The target was a nucleotidyltransferase from Gammaproteobacteria: MNANPDRWKQRLQNLIKAQQRLKRACAQESYSELELAGLVQTFEFSFELTWKTLKDLLEFEGFDVASPRSVFRTALEAKHLSSEQCEIMLEALIKRNLLAHTYDESNVLEAQSLILESFSPVIEQITQSLESKSLETKH

The starting binder was a nanobody (VHH), numbered sequentially along its chain: QLQLVESGGGLVQAGGSMRLSCAASGFSGIASMGWHRQAPGKQRELVAKIALVLKTYDDSVKGRFTISRDNTKNTVYLQMNSLKVEDTAVYYCAATQYLYGTKLDYWGQGTQVTVSS

All structures here were predicted, and every binding outcome came from scoring those models, not from measurement.

## Variant 1: Y98T

The mutation Y98T replaced a tyrosine in the binder's CDR3 that lay against target residues Q112, S113, L116 and E117 and hydrogen-bonded to E117. Computed binding went down sharply from that of the parent, here the starting design. No reliable complex was predicted, plausibly because threonine is too short to cover this stretch of helix.

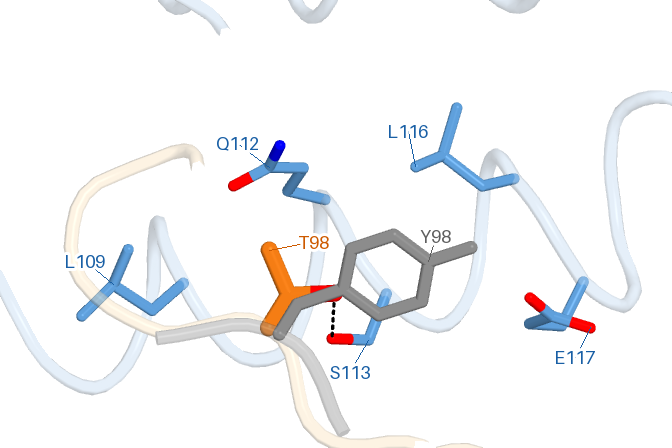
Y98T is shown with the old side chain in gray, the new one in orange, and target residues L109, Q112, S113, L116 and E117 in blue. The close-ups each come from a single predicted structure, whose polar contacts are dashed; the discussion ignores those that don't recur across predictions.

## Variant 2: Y98F

Y98F kept the binder's ring but removed the hydroxyl, the side chain's means of hydrogen bonding to target E117. The variant underperformed the parent in silico. Its placement on the target was uncertain, but the loss was milder than with threonine, suggesting that both ring and hydroxyl contributed.

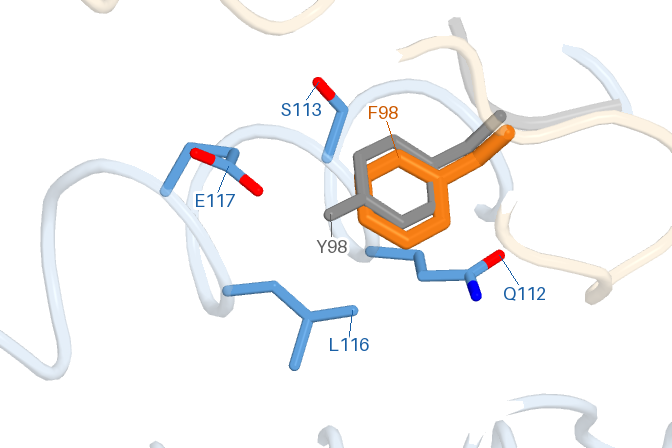
Y98F is shown beside target Q112, S113, L116 and E117.

## Variant 3: G101R and T102P

G101R and T102P altered neighboring CDR3 residues. The backbone of G101 had hydrogen-bonded to target Q112 and the backbone of target Y31, while T102 bonded to target S30. The pair was predicted to be severely damaging, and no dependable pose emerged. Arginine may have crowded a close backbone approach, or proline may have distorted the loop.

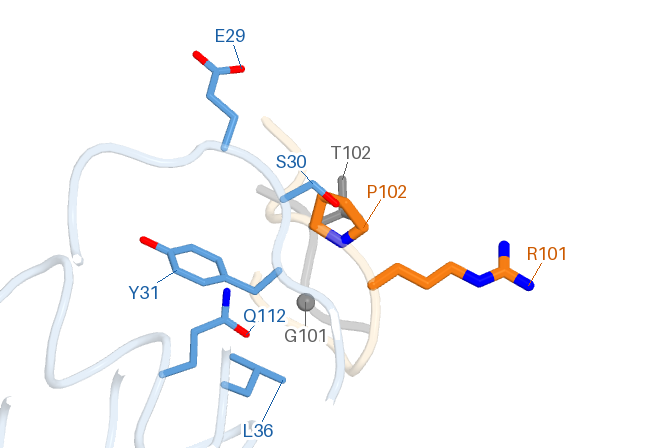
G101R and T102P are overlaid on the parent's pose near target S30, Y31 and Q112.

## Variant 4: G101L and T102V

The same binder residues, with their hydrogen bonds to target S30, Y31 and Q112, received G101L and T102V. This variant was far inferior to the parent by the score and could not be placed with confidence. Glycine permits backbone angles that leucine disfavors, and valine lacks threonine's hydroxyl, so either mutation could have been responsible.

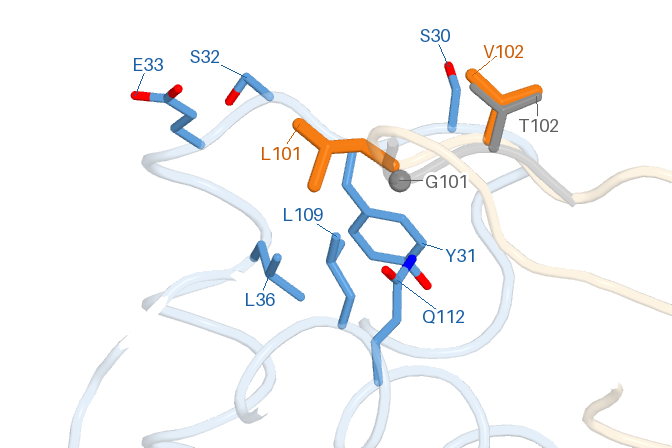
G101L and T102V appear with target residues including S30, Y31, L36 and Q112.

## Variant 5: A31G and T96S

A31G in CDR1 and T96S in CDR3 each removed a methyl group. Binder A31 had only grazed target S113 and E117, and T96 had scarcely reached E117. The variant was predicted to bind much more weakly, with no trustworthy pose. Such marginal contacts did not explain so large a loss.

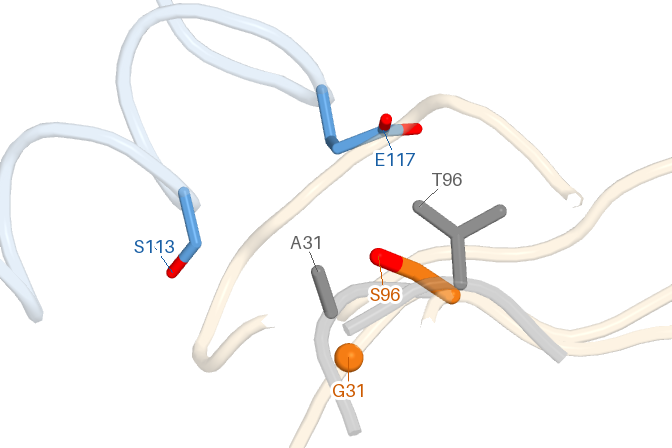
A31G and T96S are superimposed on the parent's pose beside target S113 and E117.

## Variant 6: A51N and T102D

A51N changed a CDR2 alanine that rested on target E117 and bonded through its backbone to S118, while T102D changed the partner of target S30. Computed binding fell steeply, and the new contacts could not be assigned. Asparagine may have fitted poorly against the helix, or aspartate may have been repelled by nearby target E29.

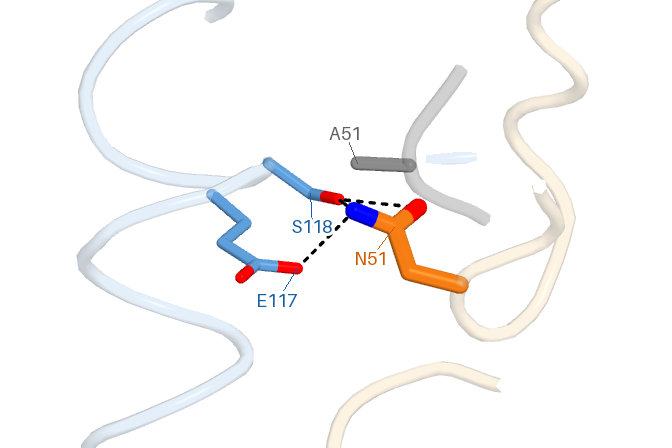
A51N is shown next to target E117 and S118.

## Variant 7: Y98L

Y98L put leucine in place of the binder tyrosine that covered target Q112, S113, L116 and E117. It underperformed the parent in silico by a wide margin. No convincing complex was obtained, but leucine fared worse than phenylalanine had, which suggested that a flat ring mattered more than hydrophobicity alone.

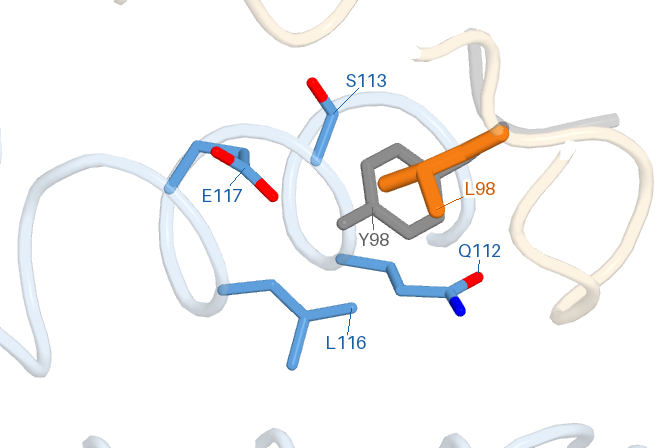
Y98L appears against target Q112, S113, L116 and E117.

## Variant 8: A51G and T102V

In the binder, A51G removed the methyl group that touched target E117, and T102V removed the hydroxyl from the residue bonded to target S30. The combination was predicted to be highly damaging and left the binding mode unresolved. Lost packing, a looser CDR2 or a lost hydrogen bond could each have contributed.

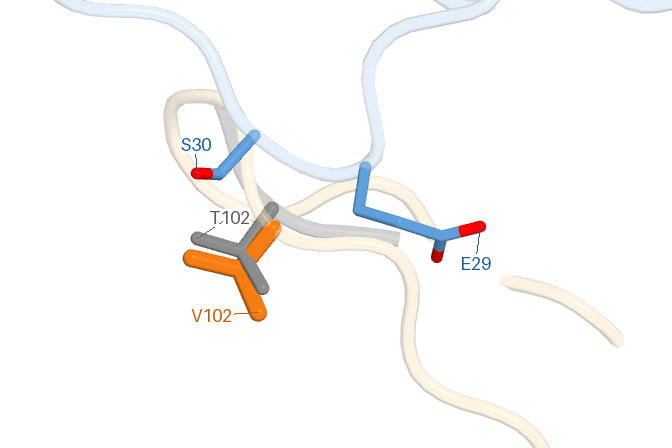
T102V is shown with target E29 and S30.

## Variant 9: S32H and Y98H

S32H in CDR1 and Y98H in CDR3 placed histidines at binder positions that had both hydrogen-bonded to target E117. By the score, the variant was inferior to the parent. Its geometry was uncertain, though a smaller loss than with Y98T or Y98L fitted a preference for an aromatic ring at position 98.

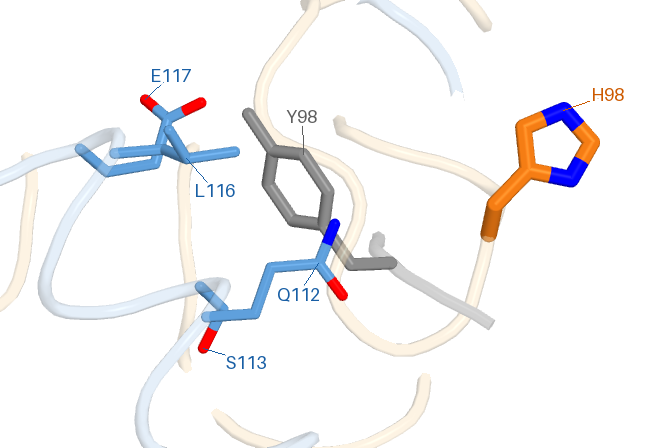
Y98H is laid onto the parent's pose with target Q112, S113, L116 and E117.

## Variant 10: Y98F and T102A

Y98F and T102A stripped hydroxyls from the binder residues bonded to target E117 and S30, respectively. The variant was predicted to bind more weakly, so the starting design remained the parent. There was no reliable model of the contacts. Because Y98F alone had given a broadly similar loss, no clear cost could be assigned to T102A.

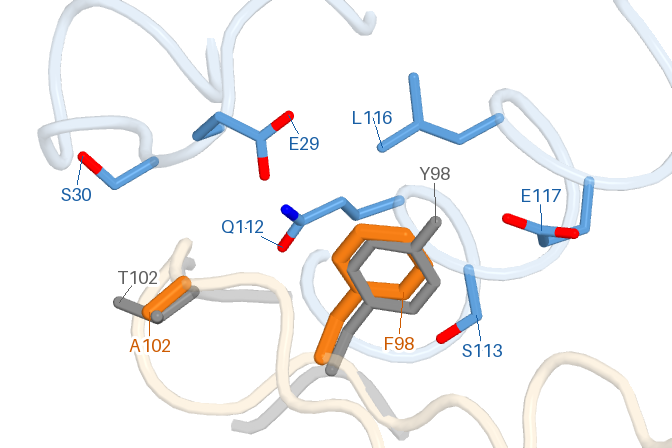
Y98F and T102A appear among target E29, S30, Q112, S113, L116 and E117.

## Variant 11: V53Y and T96R

V53Y enlarged a CDR2 valine that touched target E84, E87 and I88, and T96R lengthened the threonine that barely reached target E117. This variant outperformed the parent in silico, and both mutations were carried forward.

Binder Y53 lay across target I88, E91, L114 and S118 and hydrogen-bonded to E91, while R96 formed a salt bridge with E117. Elsewhere, binder L54 gained packing against target S118, T102 settled against target S30, and K103 bonded to the backbone of target C26. Binder A51 lost its backbone bond to S118. The tyrosine probably helped by spanning neighboring helices and the arginine by pairing with an acidic side chain, although this variant alone could not separate their effects.

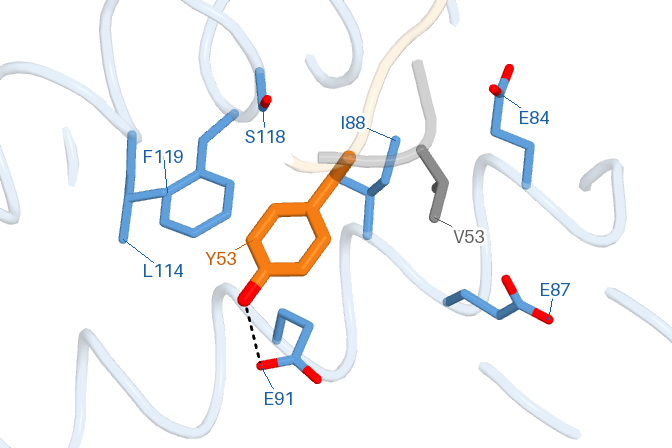
V53Y is shown among target E84, E87, I88, E91, L114, S118 and F119.

## Variant 12: A51I and Y53V

In the new parent, A51I enlarged the alanine resting on target E117, and Y53V withdrew the ring from target I88, E91, L114 and S118. Computed binding went down.

I51 still touched E117, but V53 met only target E87, and the nanobody shifted. Binder S32 lost its bond to E117, and L54 moved from target S118 and P121 toward E84. New contacts from binder A31 and L52 apparently did not compensate. Either the missing ring or the added bulk at position 51 could have caused the shift.

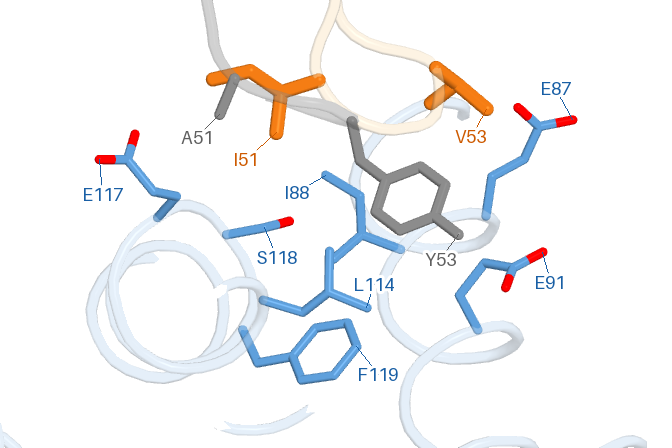
Y53V and A51I appear with target residues including E87, I88, E91, L114 and E117.

## Variant 13: K55T

K55T shortened a CDR2 lysine that made only glancing contact with target E84. The mutation was predicted to be advantageous, and this variant became the parent. T55 touched E84 just as lightly, so the contacts offered no explanation for the gain.

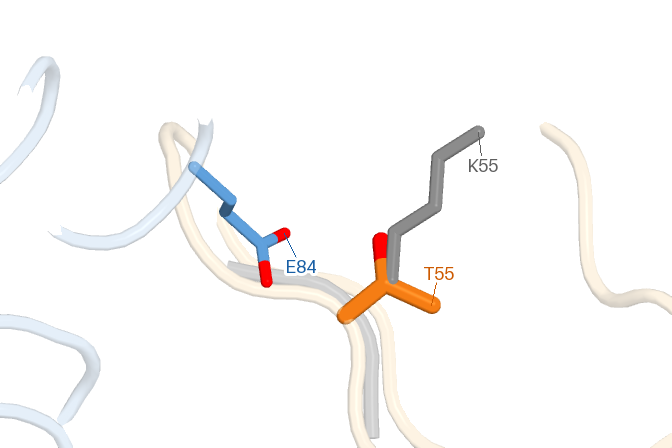
K55T is shown near target E84.

## Variant 14: A31Q and Y53L

A31Q extended a binder alanine at the fringe of target S113 and E117. Y53L replaced the tyrosine that, in this parent, covered target I88, E91, L114, S118 and F119 and bonded to E91. The score placed this variant as inferior to the parent.

Q31 gained packing and a hydrogen bond with S113. L53 kept the tyrosine's neighbors but not its bond to E91, and binder A51 lost contact with E117. The missing E91 bond was a plausible cause, though A31Q could not be excluded.

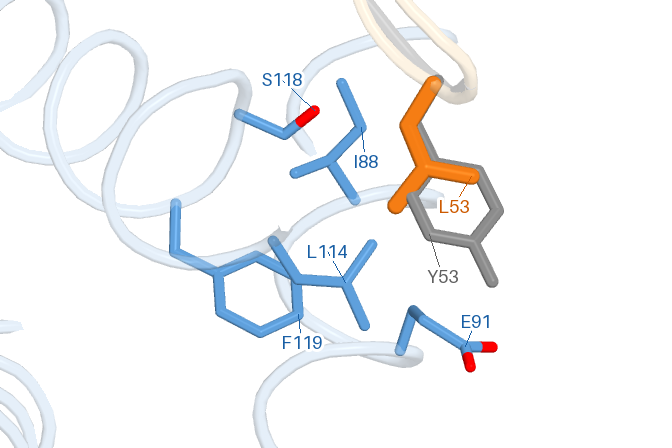
Y53L appears against target I88, E91, L114, S118 and F119.

## Variant 15: R96T

R96T restored the binder's original threonine in place of the arginine that formed a salt bridge with target E117. The variant was predicted to bind more weakly. T96 hardly reached E117, and binder K103 lost its bonds to the backbone of target C26 and Q28, along with its packing against L116. This single reversion showed that arginine contributed in its own right, probably through charge pairing and perhaps by steadying CDR3.

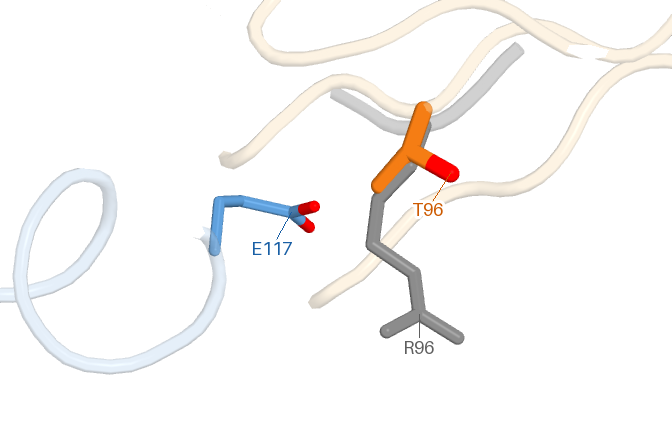
R96T is shown with target E117.

## Variant 16: S32I and T102L

S32I and T102L put larger, hydrophobic side chains at binder positions that had hydrogen-bonded to target E117 and S30, respectively. Computed binding dropped far below the parent's, and the prediction gave no credible arrangement. Isoleucine may have been too bulky beside E117, or leucine may have suited the polar target loop poorly.

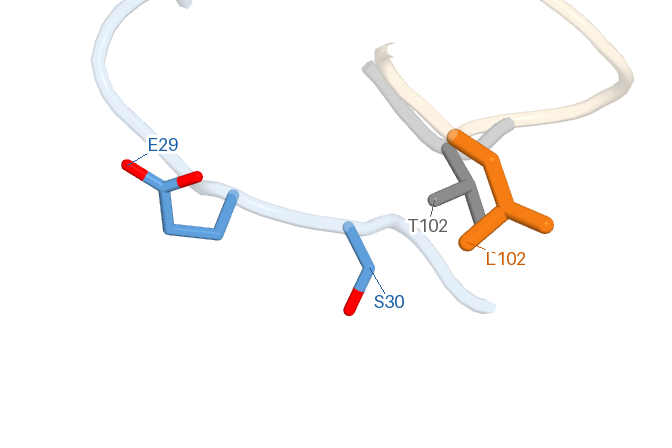
T102L appears beside target E29 and S30.

## Variant 17: Y53K

Y53K substituted a flexible, positive side chain for the binder ring that lay over target I88, L114, S118 and F119 and bonded to E91. In silico, it underperformed the parent.

K53 formed a salt bridge with target E87, and binder A51 and L52 gained contacts nearby. However, the ring's packing was gone, and binder T102 and K103 lost hydrogen bonds to target S30, C26 and Q28. A charge pair here seemed a poor substitute for broad packing.

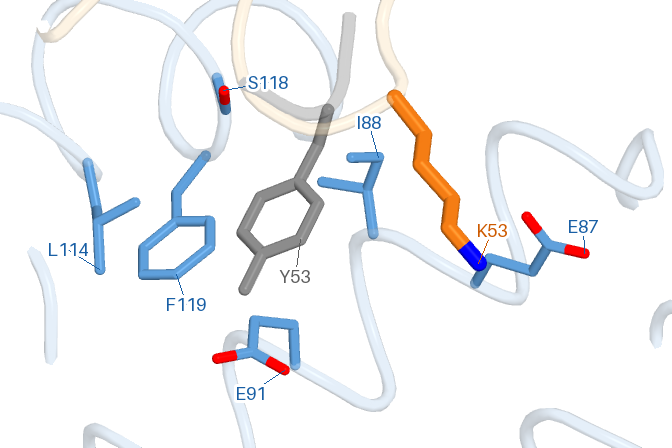
Y53K is shown among target E87, I88, E91, L114, S118 and F119.

## Variant 18: S32V and Y100N

S32V replaced the binder serine bonded to target E117, and Y100N replaced a CDR3 tyrosine that only brushed target Y31 and L109. The variant was predicted to bind more tightly than the parent, and both mutations were kept.

V32 packed against E117 without the hydrogen bond, while N100 remained as peripheral as the tyrosine had been. Valine may have fitted well against a glutamate that already had polar partners in binder R96 and Y98, but neither mutation was tested alone.

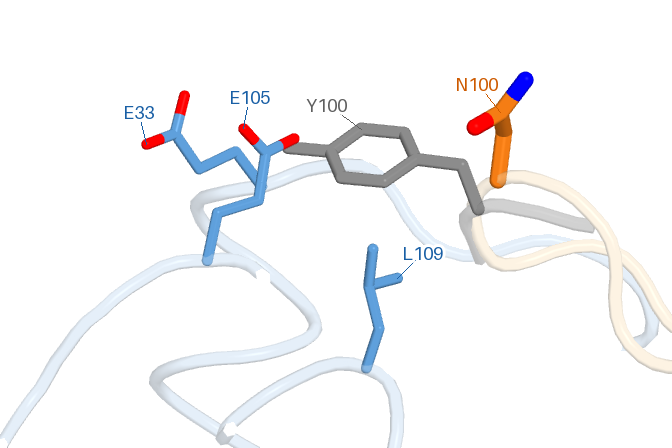
Y100N appears near target E33, E105 and L109.

## The resulting design

Variant 18 was the best overall and far superior to the starting design by the score. It carried S32V, V53Y, K55T, T96R and Y100N.

Its sequence was: QLQLVESGGGLVQAGGSMRLSCAASGFSGIAVMGWHRQAPGKQRELVAKIALYLTTYDDSVKGRFTISRDNTKNTVYLQMNSLKVEDTAVYYCAARQYLNGTKLDYWGQGTQVTVSS

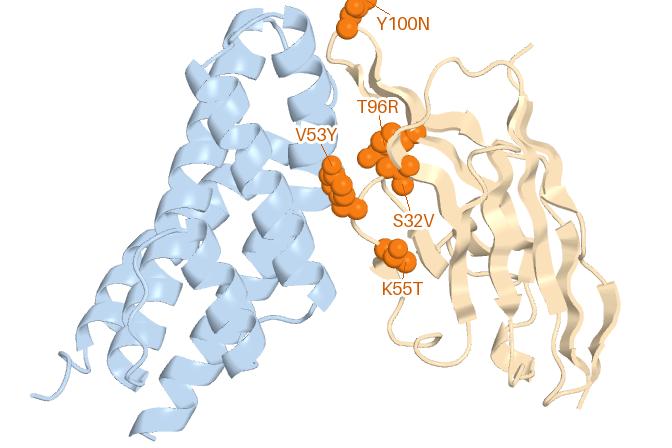
The final complex is shown with the target in pale blue, the binder in pale orange, and side chains that differ from the start as orange spheres.

## What the predictions favored

Around target E117, the predictions favored tyrosine at binder position 98, for its ring and hydroxyl, and arginine at 96, for a salt bridge. A compact valine at 32 was compatible with this site, whereas histidine and isoleucine appeared only in unfavorable pairs.

In CDR2, they favored tyrosine at 53, which covered target I88, L114, S118 and F119 while bonding to E91. Beside it, binder L52 met target L114, and L54 lay against target I88, S118, P121 and V122. Threonine was preferred to lysine at 55, and its backbone bonded to target E84 in the final model.

Along target C26 to Y31, the best model relied on binder G101, T102 and K103, largely through hydrogen bonds to the target's backbone. Every variant that altered G101 or T102 lost computed binding, although each carried two mutations.

The predictions argued most directly against removing the tyrosine at 98, exchanging the ring at 53 for lysine, or giving up the arginine at 96. On the weaker evidence of paired mutations, they also favored keeping alanine at binder positions 31 and 51, glycine at 101 and a small, polar threonine at 102.